Q: The target is an AtuA-like ferredoxin-fold domain-containing protein from Geobacillus: MKAKLYDLAHCRAGDKGNTLILSLIPFQEKDYPLLCRAVTPEKVKDHLCDIVKGDIVRYELPNIAALQFVCHHALDGGVTTSLALDPHGKTLSYALLGMEIDISDCV

The starting nanobody is: DVQLQESGGGLVQAGGSLRLSCAASGSIDDFNVLGWWRQAPGKEREFVARITSYDRKNLADSVKGRFTISIDSAENTLALQMNRLKPEDTAVYYCFAYNHDEYWGQGTQVTVSS

The predicted pose of the binder on its target:
Amino acid sequence: MKAKLYDLAHCRAGDKGNTLILSLIPFQEKDYPLLCRAVTPEKVKDHLCDIVKGDIVRYELPNIAALQFVCHHALDGGVTTSLALDPHGKTLSYALLGMEIDISDCV
Amino acid sequence: DVQLQESGGGLVQAGGSLRLSCAASGSIDDFNVLGWWRQAPGKEREFVARITSYDRKNLADSVKGRFTISIDSAENTLALQMNRLKPEDTAVYYCFAYNHDEYWGQGTQVTVSS
Repeated sequence: MKAKLYDLAHCRAGDKGNTLILSLIPFQEKDYPLLCRAVTPEKVKDHLCDIVKGDIVRYELPNIAALQFVCHHALDGGVTTSLALDPHGKTLSYALLGMEIDISDCV
Repeated sequence: DVQLQESGGGLVQAGGSLRLSCAASGSIDDFNVLGWWRQAPGKEREFVARITSYDRKNLADSVKGRFTISIDSAENTLALQMNRLKPEDTAVYYCFAYNHDEYWGQGTQVTVSS
């Protein structure tokens, strides 16, 4: 059974220089373990490869039951321009939220 | 550079109320997550309440129905309304904010006497 991330989580984009930072926060805290298992740095890199040229490092944020993806070499002016025109980062967050994951029992 | 400053702590009788406030040096609306944690002497810091930028609230089971978390954008503050306080609520209460980095306040003491 597959689902899109936008059905399970909110995402907000930001930057530090040419590094894109994506915060993935599940609508329900109970879904955090599923996101930890299903949303790996490798899958995110495959999904965002047109935007992110460098490595993606995932950080688990248990204080807020969220995942942070630090995406290196993502902001070559166009992404920075998108954040300036869309201060809530909807375009970049929708890129991640369009990712499909398997929500079957992942033991 | 984000600075968080708690206020409103103090001594209160059991069954009483307190309202904690947290002022941010930047715009409080820029944070993805805001919240309150607390730490009693000899215990680990524990979650109390959090609120996200899309206005979803989560409270610890031990405070549900007694505590309310809110944002006052006009005052640029995060608030925690604490009602029906118990001695077990005695702790240092920390303001927390997240926007790609985690920020903590210095803490404010809440003491609930029996």

A: All structures and changes in binding here come from computation, not measurement.

Q: Numbering each chain sequentially, what does His100 to Gly do in the binder's CDR3?

A: Computed binding goes down, so the starting design remains the baseline. His100 rests against the target's Gly14 and Ile21 and hydrogen-bonds to Ser23 and, through its backbone, Gln68. With glycine there is no reliable pose, suggesting that this strand surface needs a side chain to cover it.

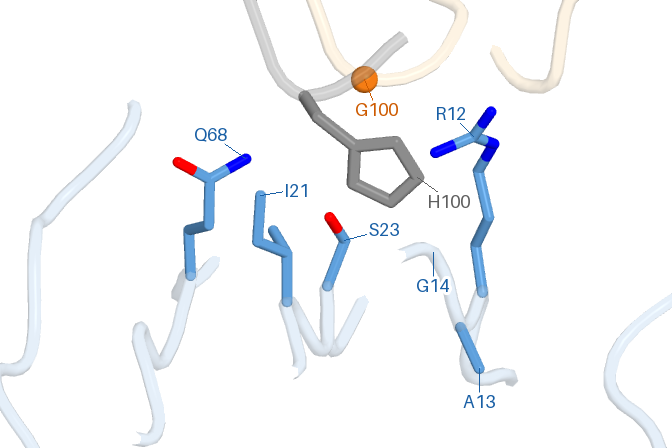
His100 to Gly near the target's Gly14, Ile21, Ser23 and Gln68, with the old side chain gray, the new residue orange and target residues blue. Each close-up shows one of several predicted models, with close polar atoms joined by dashes; the text goes by what most predictions agree on, which may be fewer bonds.

Q: What about Tyr98 to Leu, also in CDR3?

A: Predicted binding is reduced, and the baseline stands. Tyrosine lies against the target's Ser23, Leu61 and Ile64 and hydrogen-bonds to Ser23 and Gln68. Leucine touches only Leu61 and Gln68. The binder shifts, gaining backbone hydrogen bonds between CDR1 and the target's Arg12 but losing contacts with Asn63 and Ile64. A branched side chain seems a poor substitute for the ring.

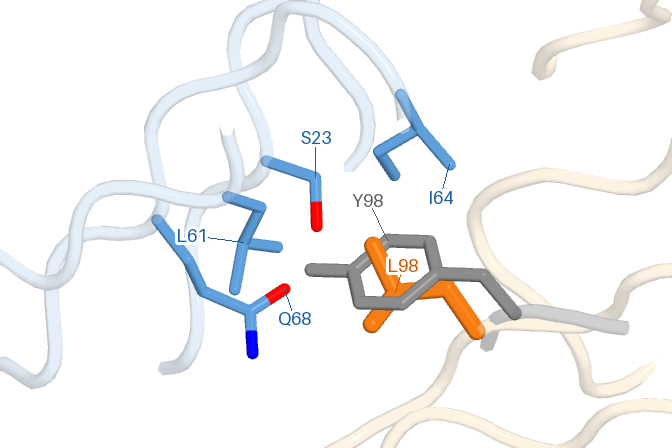
Tyr98 to Leu beside the target's Ser23, Leu61, Ile64 and Gln68.

Q: And His100 to Phe?

A: Computed binding goes up, making this candidate the baseline. Phenylalanine keeps the backbone bond to the target's Gln68 and spreads across Arg12, Ala13, Gly14, Ile21 and Ser23. Broader nonpolar coverage apparently outweighs the hydrogen bonds to Ser23 lost from both this position and the binder's Tyr98.

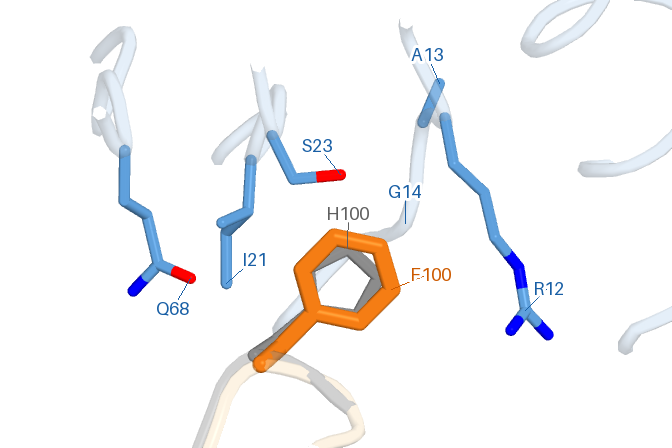
His100 to Phe with the target's Arg12, Ala13, Gly14, Ile21 and Ser23.

Q: How does Val33 to Ile fare in CDR1?

A: It reduces predicted binding, so valine stays. Valine touches the target's Ile64. Isoleucine also reaches Ile25, and the binder's Trp37 picks up Ile64. These added contacts do not explain the decline.

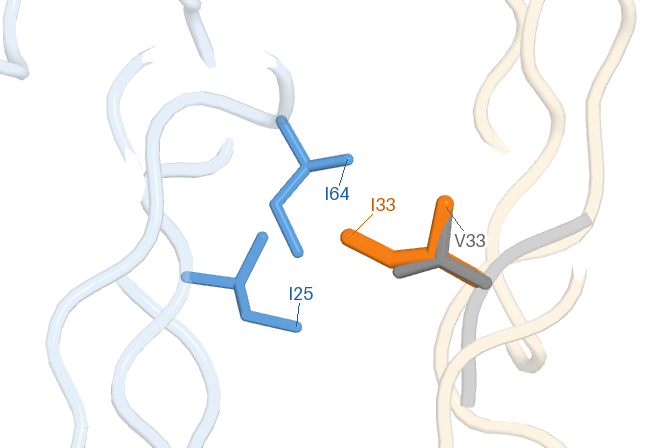
Val33 to Ile next to the target's Ile25 and Ile64.

Q: What happens with Asn99 to Gly in CDR3?

A: Computed binding goes down sharply, and the mutation is dropped. Asn99 only grazes the target's Arg12, yet the glycine candidate has no dependable pose. Glycine may loosen the loop that positions the binder's rings at 98 and 100.

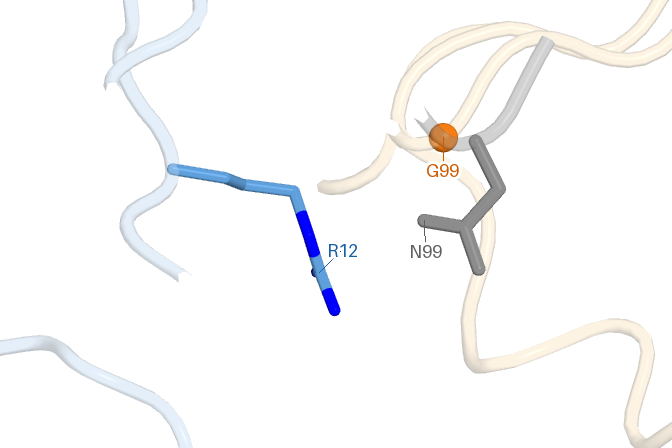
Asn99 to Gly near the target's Arg12.

Q: And Asn32 to Gln in CDR1?

A: Predicted binding is improved, and Gln32 joins the baseline. Asparagine lies against the target's Arg12 and hydrogen-bonds to it and to Ser23. Glutamine keeps the packing and the Ser23 bond but gives up the Arg12 bond. Its longer reach may suit the spacing, though the contacts alone do not account for the gain.

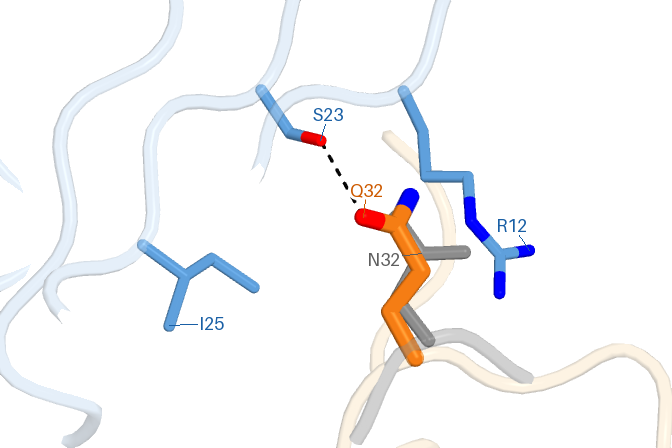
Asn32 to Gln with the target's Arg12, Ser23 and Ile25.

Q: What does Tyr98 to Ile do?

A: Predicted binding is greatly reduced, so tyrosine remains. Its ring covers the target's Ser23, Leu61 and Ile64, with a hydrogen bond to Gln68, whereas isoleucine yields no trustworthy pose. Together with leucine, this suggests that hydrophobicity is not enough without a flat ring.

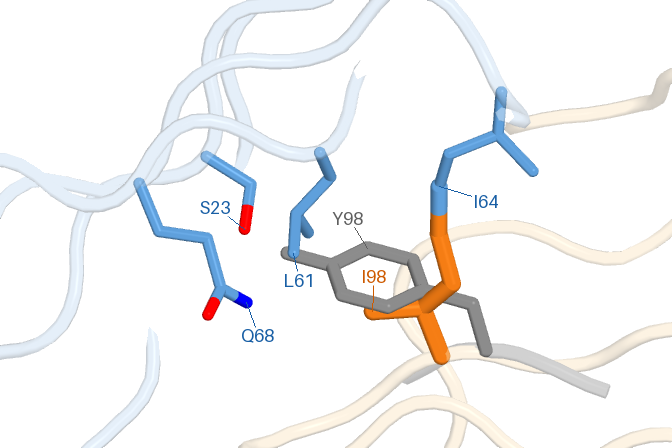
Tyr98 to Ile beside the target's Ser23, Leu61, Ile64 and Gln68.

Q: In CDR2, what about Thr52 to Phe?

A: Computed binding goes up, and this becomes the baseline. Threonine makes no lasting contact, while phenylalanine meets the target's His10, Ile25 and Phe27, plausibly burying a largely nonpolar patch. The binder's Gln32 also gains bonds to His10 and the Ser23 backbone, although its Val33 leaves Ile64 and its Tyr54 leaves His10.

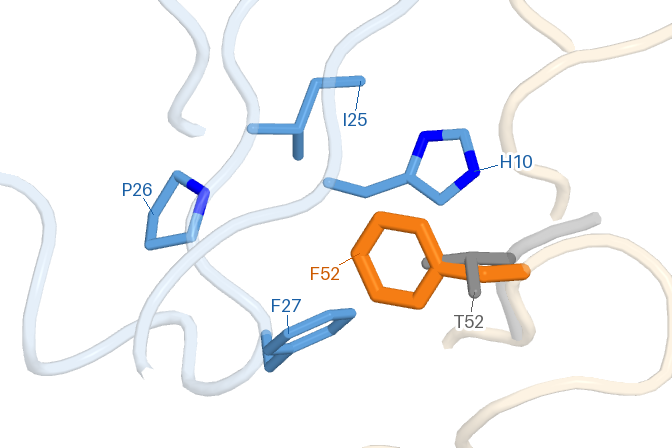
Thr52 to Phe near the target's His10, Ile25 and Phe27, with the old binder laid onto the new pose.

Q: And Tyr98 to Phe?

A: This improves predicted binding and is carried forward. The ring still covers the target's Ser23, Leu61 and Ile64, but the Ile25 contact and the hydrogen bonds to Ser23 and Gln68 disappear. As the pose shifts, the binder's Arg50 engages Glu29 and the Asn63 backbone, Val33 regains Ile64, and Gln32 leaves His10. The ring appears to be what matters, and removing its hydroxyl may allow better seating.

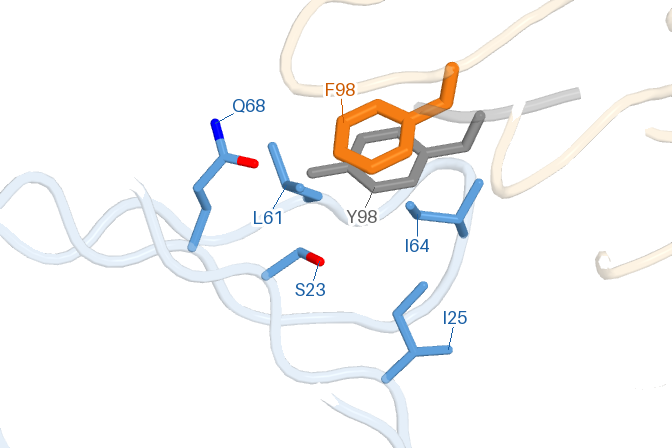
Tyr98 to Phe with the target's Ser23, Ile25, Leu61, Ile64 and Gln68.

Q: How about Phe100 to Arg?

A: Computed binding goes down steeply, and the baseline holds. Arginine keeps the target's Ile21 and the Gln68 bond and hydrogen-bonds to the Asp15 backbone, but no longer covers Arg12, Ala13, Gly14 or Ser23, and the pose moves. A flexible, charged chain probably covers this surface poorly, and nearby Arg12 and Lys16 on the target may repel it.

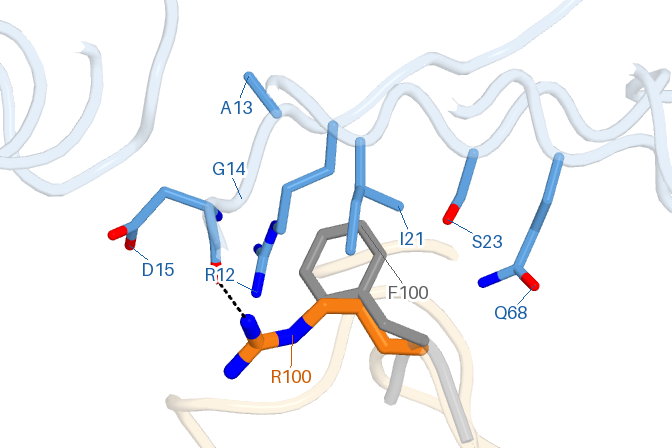
Phe100 to Arg near the target's Arg12, Gly14, Asp15, Ile21 and Gln68.

Q: And Phe100 to Leu?

A: Here too predicted binding is much reduced, so Phe100 stays. Leucine retains the target's Gly14 and Ile21 and the backbone bond to Gln68, but loses Arg12, Ala13 and Ser23. Since leucine is uncharged, the missing broad ring is the likelier common cause.

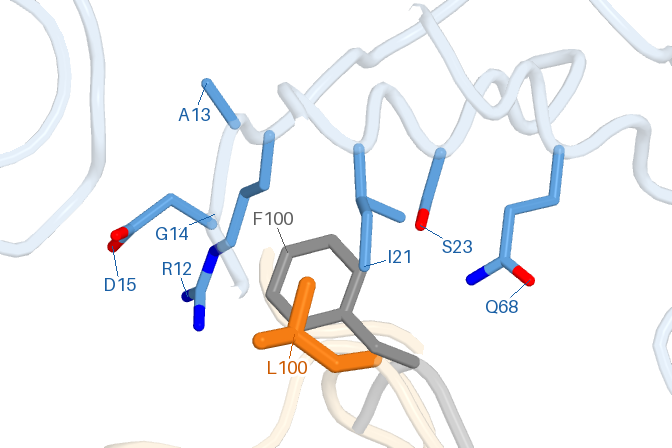
Phe100 to Leu near the target's Arg12, Ala13, Gly14, Ile21 and Ser23.

Q: What comes of Ser53 to Gly in CDR2?

A: Computed binding goes down, leaving the baseline as it is. Serine hydrogen-bonds to the target's Arg12, while glycine makes no stable contact. The binder moves, and its Arg50 loses Glu29 and Asn63, so this small polar link may help hold CDR2 in place.

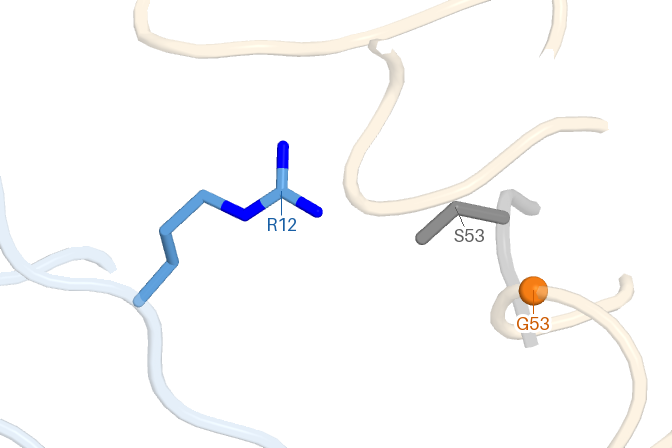
Ser53 to Gly beside the target's Arg12.

Q: What about Phe52 to Val?

A: Predicted binding is reduced, and phenylalanine is kept. In the baseline its ring rests on the target's Ile25. Valine touches His10, Ile25 and Phe27, but in a shifted pose where the binder's Val33 loses Ile64 and Trp37 loses Asn63. Like threonine, it may be too small to fill the space, however many neighbors it touches.

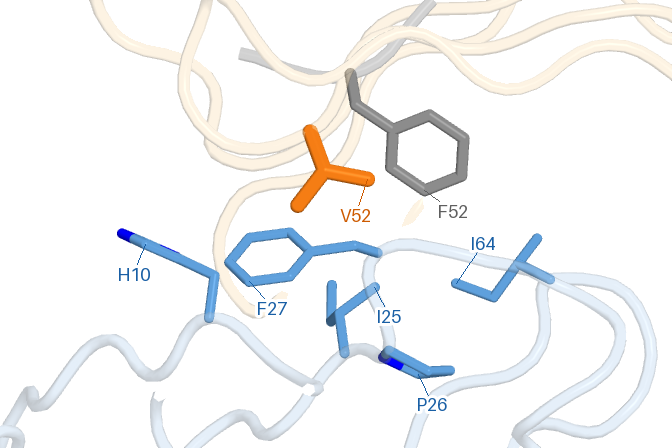
Phe52 to Val with the target's His10, Ile25, Phe27 and Ile64.

Q: And Arg50 to Gly, also in CDR2?

A: Computed binding goes down by a wide margin, so Arg50 stays. It forms a salt bridge with Glu29, on a target helix, and a hydrogen bond to the Asn63 backbone. Glycine can supply neither and gives no reliable pose, which suggests that the arginine is an anchor.

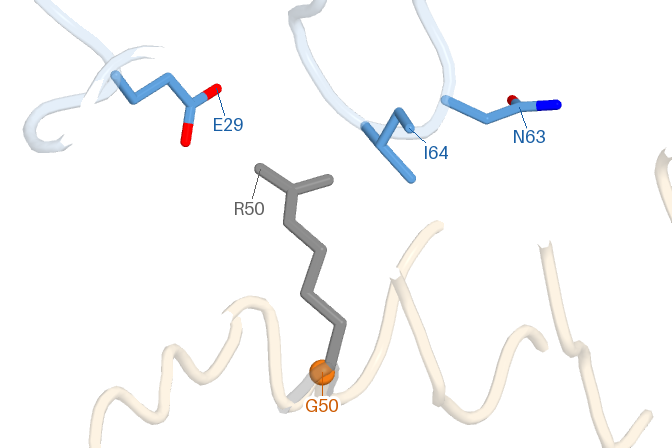
Arg50 to Gly near the target's Glu29, Asn63 and Ile64, with the variant laid onto the earlier design's pose.

Q: How does Phe96 to Glu fare in CDR3?

A: It reduces predicted binding and is set aside. Phenylalanine sits against Asn63 and Ile64 in a target loop, while glutamate only brushes Ile64. The pose shifts, breaking the salt bridge from the binder's Arg50. A carboxylate is probably a poor partner for this nonpolar spot.

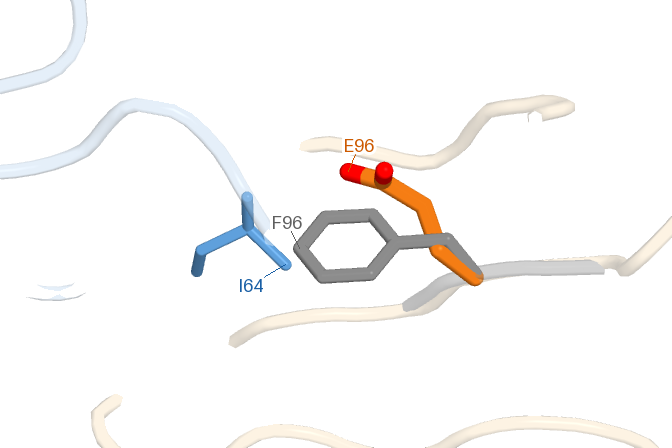
Phe96 to Glu beside the target's Ile64, with the old binder laid onto the new pose.

Q: And Arg56 to His in CDR2?

A: Predicted binding is strongly reduced, and the baseline is retained. Arginine lies along the target's Phe27 and hydrogen-bonds to the backbone of Pro26 and Phe27. Histidine keeps only the packing, presumably being too short to reach those backbone groups. The binder's Arg50 also loses its bond to Asn63.

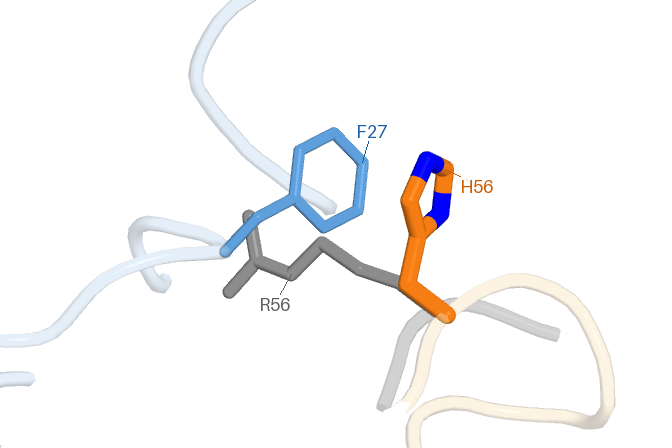
Arg56 to His next to the target's Phe27, with the old binder laid onto the new pose.

Q: Which design is best overall?

A: The one combining Asn32 to Gln, Thr52 to Phe, Tyr98 to Phe and His100 to Phe. Its predicted binding is greatly improved over the start, and its interface is modelled with confidence.

Its sequence is: DVQLQESGGGLVQAGGSLRLSCAASGSIDDFQVLGWWRQAPGKEREFVARIFSYDRKNLADSVKGRFTISIDSAENTLALQMNRLKPEDTAVYYCFAFNFDEYWGQGTQVTVSS

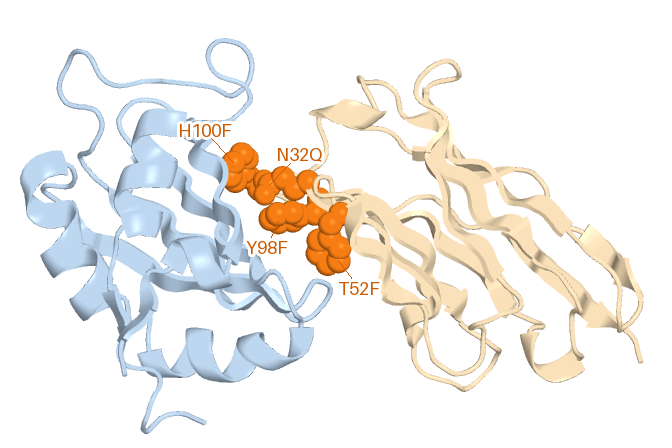
The final complex, with the target pale blue, the binder pale orange and side chains that differ from the start as orange spheres.

Q: What does this target want from a binder?

A: The predictions favor aromatic rings on its strands and adjoining loop: the binder's Phe100 across Arg12 to Gly14 and Ile21, Phe98 on Ser23, Leu61 and Ile64, Phe52 on Ile25, and Phe96 on Asn63 and Ile64.

Around these, they favor the binder's long Arg50 reaching Glu29, Arg56 bonding to the Pro26 and Phe27 backbone, Ser53 bonding to Arg12, and Gln32 bonding to Ser23. The binder's Asp101 and Glu102 also meet the target's Lys16 and Asn63, though neither is tested here.

They disfavor swapping the rings for branched or charged side chains, shortening the arginines, enlarging the binder's Val33 to isoleucine, and placing glycine in these loops, even at Asn99, which hardly meets the target.